# Refining a minibinder against an NlpC/P60 family protein

A tryptophan on a β-strand, flanked in space by methionines, marks the site considered here on an NlpC/P60 family protein from Aestuariibius insulae. A 74-residue minibinder is modeled with its strands laid across this surface. All structures and effects on binding described here are computed estimates, and none has been tested by experiment.

Target sequence: MWTADYIGWPFAEGGRSRAGIDCLGLYLLLNRERLGSTLPDLACTRAQAVRRRLVDAERAHWQAVDPVRIREGDLILMQAAGHLAHVGYAVDAVWMLHIEDDLGSRMARHGEHPIVSRIEGIYRYAA

Starting binder sequence: FDDDFDRPFRFRIVYADDDRFQAVSRRNGILFDYNYGNFWFYDDDGGLDDDSPEGRRLARYILRRLRRYLRRRR

The predicted pose of the binder on its target:
Amino acid sequence: MWTADYIGWPFAEGGRSRAGIDCLGLYLLLNRERLGSTLPDLACTRAQAVRRRLVDAERAHWQAVDPVRIREGDLILMQAAGHLAHVGYAVDAVWMLHIEDDLGSRMARHGEHPIVSRIEGIYRYAA
Amino acid sequence: FDDDFDRPFRFRIVYADDDRFQAVSRRNGILFDYNYGNFWFYDDDGGLDDDSPEGRRLARYILRRLRRYLRRRR
């Protein structure tokens, strides 16, 4: 069960390692380790900037994905507290891996409450 | 379906809250997710059916074990 290796990691704003990682950091790390994809860091330490970067013309490689076509590696963009953004790594058509707070990295079903009502969009990187 | 409830489970608690639990057994390849009365399994083989009598029996067993374990830590 490969997902077990990425569960229970501690949260750190701007973190990019097992010692402390944030939502974007976990997403990027999983793409690298699972899919062999070294995706561009969206150059933000806070999730709220991710939303702007996904629509930036210089980053037009991110294509919107219909929720029924979700596959491993897709970026799940979610609303967080306030107007902040949150991101998750699609594990499959049902589950995602994410880290949001001091509860640590964990699995969640992206088609179920409370995750499904928070989803703002699904995106796929096309090199 | 493997009959996992007859064997010792070695769970790591991912998080535990009043109405939400997540625990993982790396040894058995099973993740248990419980959210406000609903439960789901994630497993390596994809064979464990949440809606089966076996799945419900396993969920009751896991919940009992988790609640006992959490009481000892308090």

The tryptophan is target Trp95, which is covered by binder Leu31, Asp33, Trp40 and Tyr42. Nearby, binder Gln22 hydrogen-bonds to the backbone of target Met107, and binder Arg26 forms a salt bridge with target Asp5. Every replacement below is made in the binder, and each variant is compared with the baseline, the best design up to that point.

1. Tyr15Phe is predicted to weaken binding greatly. Tyr15, on the first strand, rests against target Arg106, whereas the variant cannot be placed reliably on the target. Only the hydroxyl is removed, which suggests that it matters, although no hydrogen bond to the target explains why.

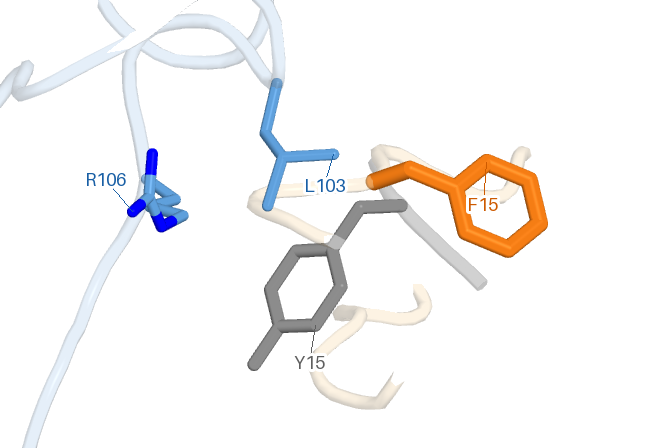
Tyr15Phe is laid onto the baseline pose beside target Leu103 and Arg106, with the old side chain gray, the new one orange and target residues blue. Dashes in these pictures mark polar contacts in a single prediction; the text follows the consensus of the predictions, so the two can differ.

2. Gln22Leu/Val24Leu has a strongly negative predicted effect. On the second strand, Gln22 bonds to the backbone of target Met107 and Val24 touches target Met1; with both leucines, no dependable complex emerges. A leucine side chain cannot make that hydrogen bond, but either replacement could be responsible.

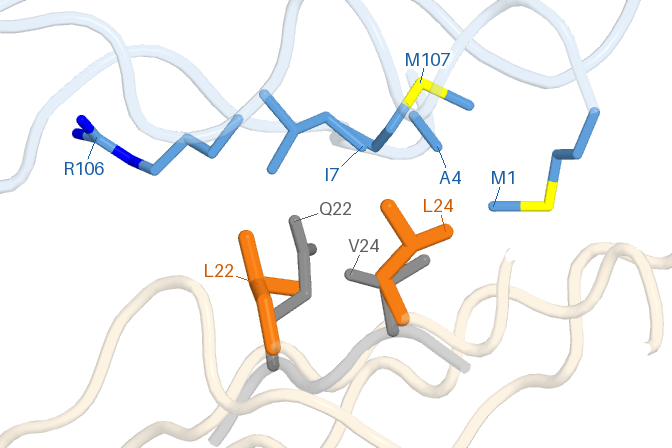
Gln22Leu/Val24Leu is overlaid on the baseline pose near target Met1, Ile7 and Met107.

3. With Asp17Arg, predicted affinity is higher. The first-strand aspartate has no steady partner, while arginine forms a salt bridge with target Asp102 and lies against Leu103. Binder Arg26 also gains a hydrogen bond to the backbone of target Ala4. A long, positive side chain plausibly suits the acidic target loop, and this variant becomes the baseline.

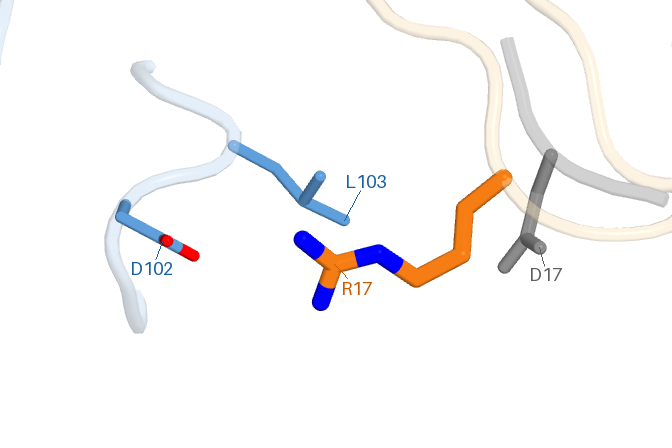
Asp17Arg is shown with target Asp102 and Leu103.

4. Tyr42Pro is predicted to be very harmful. From the fourth strand, Tyr42 nestles among target Met1, Thr3, Val91, Trp95 and Met107. The proline variant has no well-defined binding position, probably because it loses both the aromatic ring and a backbone amide hydrogen that strands use for pairing.

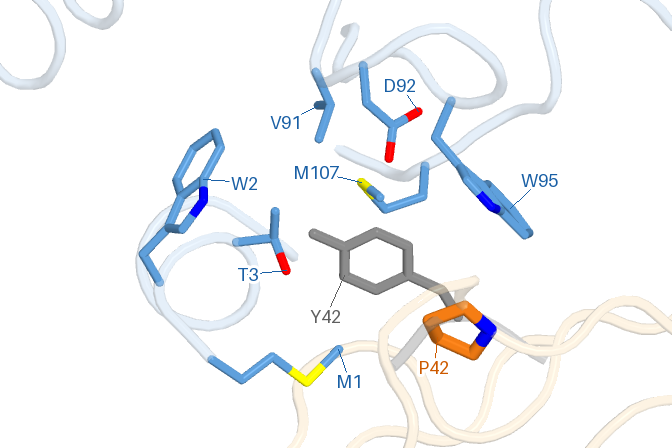
Tyr42Pro is superimposed on the baseline pose among target Met1, Thr3, Val91, Trp95 and Met107.

5. The Trp40Gln/Tyr42Val variant is predicted to bind far more weakly. Trp40 lies against target Trp95 and Arg109, next to the patch covered by Tyr42. Without these rings the placement is uncertain. Smaller side chains presumably cover the surface poorly, though their separate effects are unknown.

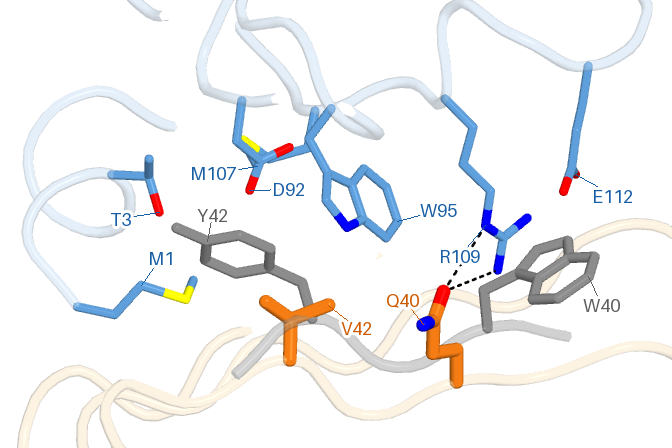
Trp40Gln/Tyr42Val appears with target Met1, Trp95, Met107 and Arg109.

6. Tyr15Trp lowers predicted affinity. Like tyrosine in the current baseline, tryptophan contacts target Leu103 and Arg106, but binder Val14 loses its contact with Arg106. The larger ring may disturb the neighboring fit.

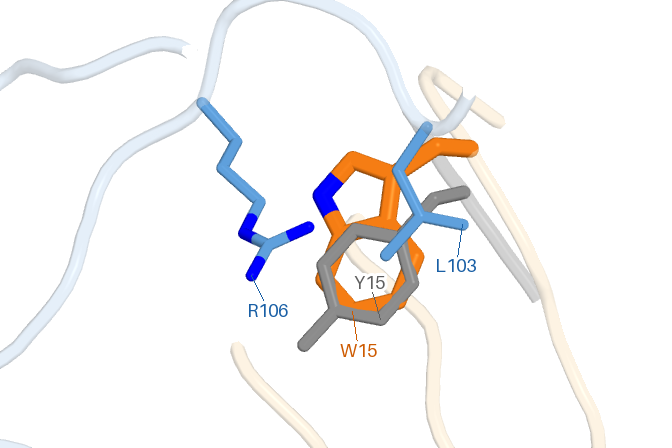
Tyr15Trp is drawn beside target Leu103 and Arg106.

7. For Ile30Thr, the predicted effect is strongly negative. Either side chain on the third strand only grazes target Met1, yet binder Arg26 loses its contacts with target Ala4 and its salt bridge to Asp5. Isoleucine may therefore act indirectly, supporting the binder structure that positions Arg26.

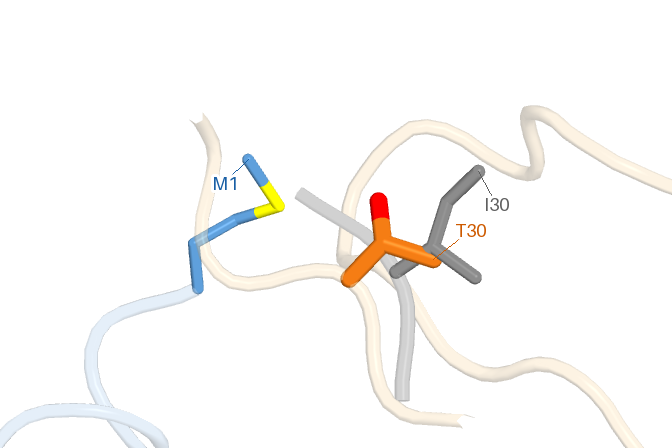
Ile30Thr is shown near target Met1.

8. Leu31Phe is predicted to weaken binding sharply. Leu31, on the third strand, fits among target Met1, Trp95 and Met107, while the variant finds no convincing arrangement. Both residues are hydrophobic, so the bulk or rigid shape of the ring is the likely difficulty.

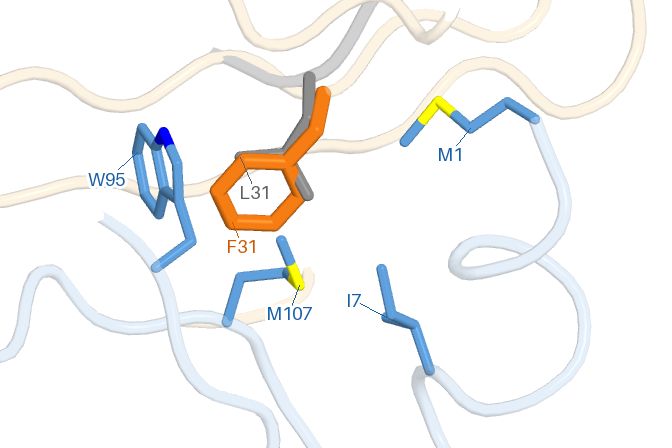
Leu31Phe appears among target Met1, Ile7, Trp95 and Met107.

9. Val14Ala is predicted to be helpful. Valine on the first strand contacts target Ile7 and Arg106, whereas alanine merely brushes Ile7 and Leu103. Binder Arg12 gains a hydrogen bond to the backbone of target Ala4 as binder Arg26 loses its own. The smaller residue may let the strand settle differently, and it joins Arg17 in the baseline.

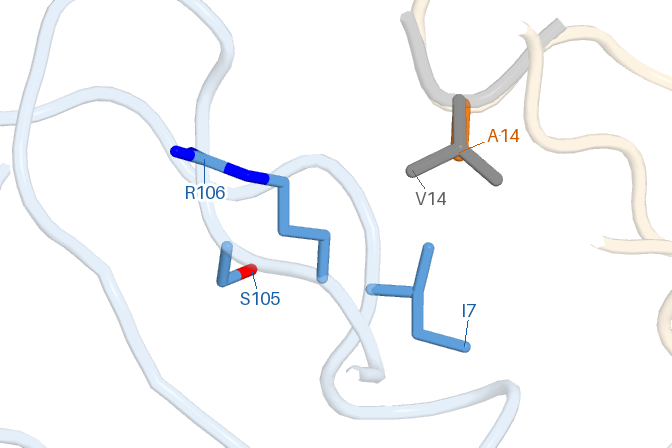
Val14Ala is shown with target Ile7, Ser105 and Arg106.

10. Arg17Trp/Tyr42Trp gives much lower predicted affinity. Trp17 gives up the salt bridge to target Asp102 and the contact with Leu103. Trp42 keeps the tyrosine's partners and adds a hydrogen bond to target Asp92. The contacts point toward position 17 as the cause, but neither replacement is tested alone.

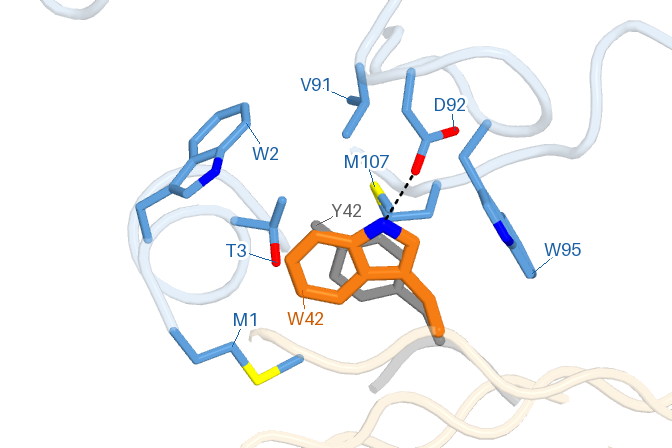
The Tyr42Trp replacement is drawn with target Met1, Asp92, Trp95 and Met107.

11. Arg12Met is predicted to be highly harmful. In this baseline, first-strand Arg12 hydrogen-bonds to the backbone of target Ala4 and Ile7. A methionine side chain cannot donate such bonds, which may explain why the variant lacks a reliable docked position.

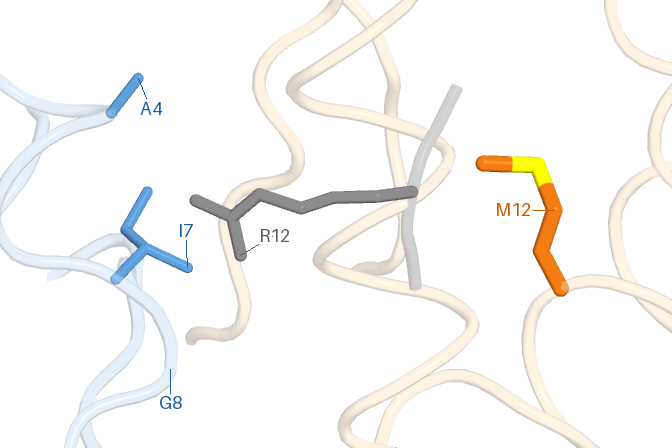
Arg12Met is laid onto the baseline pose near target Ala4, Ile7 and Gly8.

12. Pro8Arg/Asn38Arg is predicted to strengthen binding. Loop position 8 makes no lasting target contact before or after. On the fourth strand, Arg38 forms a salt bridge with target Glu112, where asparagine had no steady partner. Binder Arg26 regains its bond to target Ala4, while binder Arg12 loses its bonds to the target backbone. The new charge pair is a plausible cause, though it is not isolated, and both replacements enter the baseline.

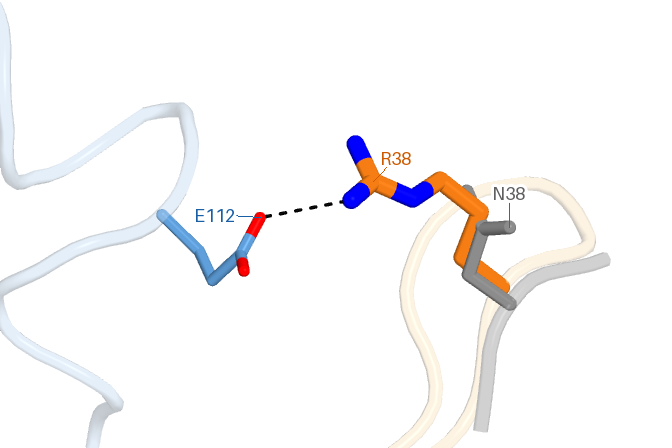
The Asn38Arg replacement is shown with target Glu112.

13. The Ala16Trp/Asp44Met variant is predicted to bind much more weakly. Position 16 only skims target Leu103 with either residue. In a binder loop, Met44 still touches target Met1 but lacks the hydrogen bond that Asp44 makes to its backbone, and binder Val24 loses contact with target Ile7. These losses may contribute, as may the added bulk at position 16.

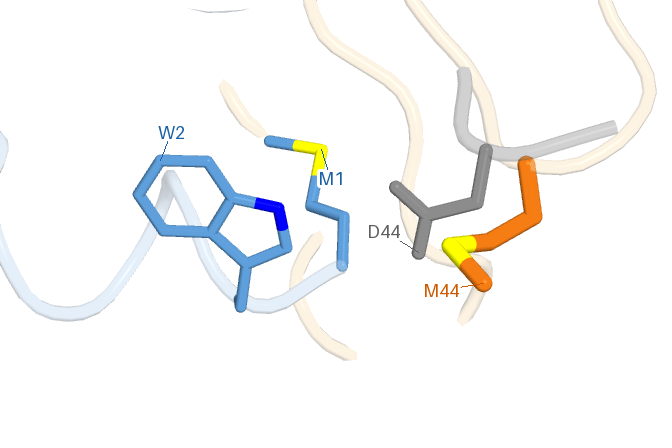
The Asp44Met replacement appears beside target Met1 and Trp2.

14. Phe41Ile has a negative predicted effect. Both residues on the fourth strand scarcely reach target Trp95, but neighboring Tyr42 loses contact with target Thr3 and Val91. Binder Val24 gains contact with target Met1, and binder Asp50 pairs with target Arg109, apparently without compensating. Phenylalanine may help hold Tyr42 in place.

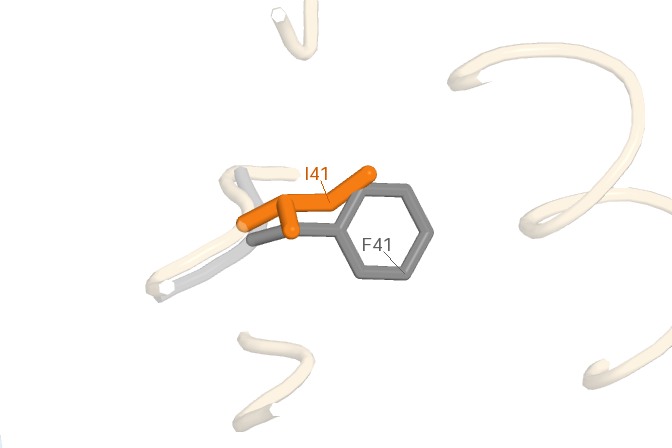
Phe41Ile is shown with no target residue close enough to draw.

15. With Gln22Lys/Ser25Asp, predicted affinity is far lower. In the baseline's second strand, Gln22 bonds to the backbone of target Met107 and Ser25 hardly meets target Met1; the variant's position is unresolved. Losing glutamine is again a possible cause, but again a second replacement prevents a firm assignment.

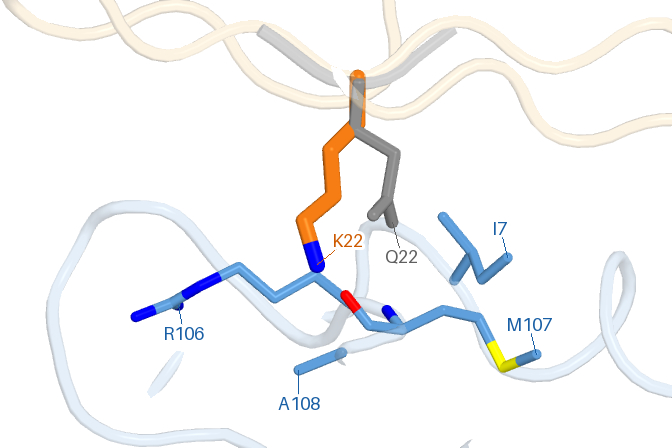
The Gln22Lys replacement is overlaid on the baseline pose near target Arg106, Met107 and Ala108.

16. Tyr15Ile is predicted to weaken binding severely. Tyrosine lies against target Leu103 and Arg106, while isoleucine yields no trustworthy complex. Taken with phenylalanine and the less damaging tryptophan, this suggests a preference for an aromatic ring that carries a polar group.

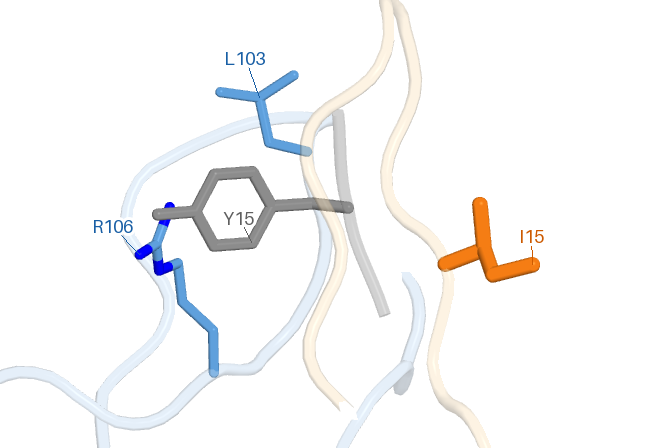
Tyr15Ile is drawn with target Leu103 and Arg106.

17. Asp43Gln is predicted to be harmless, leaving binding about the same. Neither residue at this loop position steadily touches the target, which probably explains the tolerance. The baseline keeps Asp43.

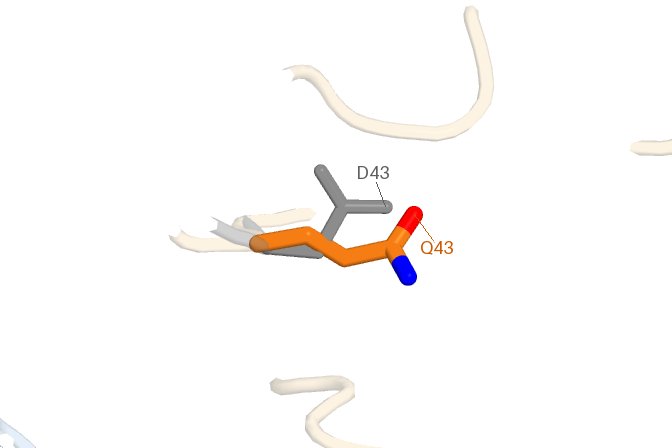
Asp43Gln is shown without target residues, as none lies close enough.

The best design is variant 12, which carries Pro8Arg/Val14Ala/Asp17Arg/Asn38Arg. Its interface is modeled with confidence, and it is predicted to bind far more tightly than the starting design.

Final binder sequence: FDDDFDRRFRFRIAYARDDRFQAVSRRNGILFDYNYGRFWFYDDDGGLDDDSPEGRRLARYILRRLRRYLRRRR

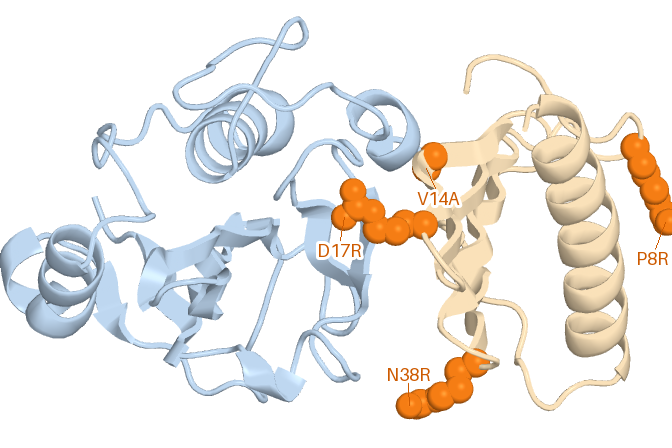
The final complex has the target in pale blue and the binder in pale orange, with orange spheres marking side chains that differ from the start.

For this target, the predictions favor a closely fitted hydrophobic center, with binder Leu31, Trp40 and Tyr42 covering the patch formed by target Trp95, Met1 and Met107. They also favor tyrosine at binder position 15, against target Leu103 and Arg106, and a small residue at 14. Around the center, polar binder residues Gln22, Arg26 and Asp44 bond to the target backbone, although their individual contributions are not isolated. Positive charges suit the acidic edges: in the final model, binder Arg17 pairs with target Asp101 and Asp102, Arg26 with target Asp5, and Arg38 with target Glu112.

The predictions argue against a bulky ring at binder position 31, proline at 42, shrinking 40 and 42 together, or exchanging Tyr15 for the other side chains tried. They also favor keeping binder Arg12, Ile30 and Phe41, which make little steady contact with the target in the final model, yet whose replacements each lower predicted affinity.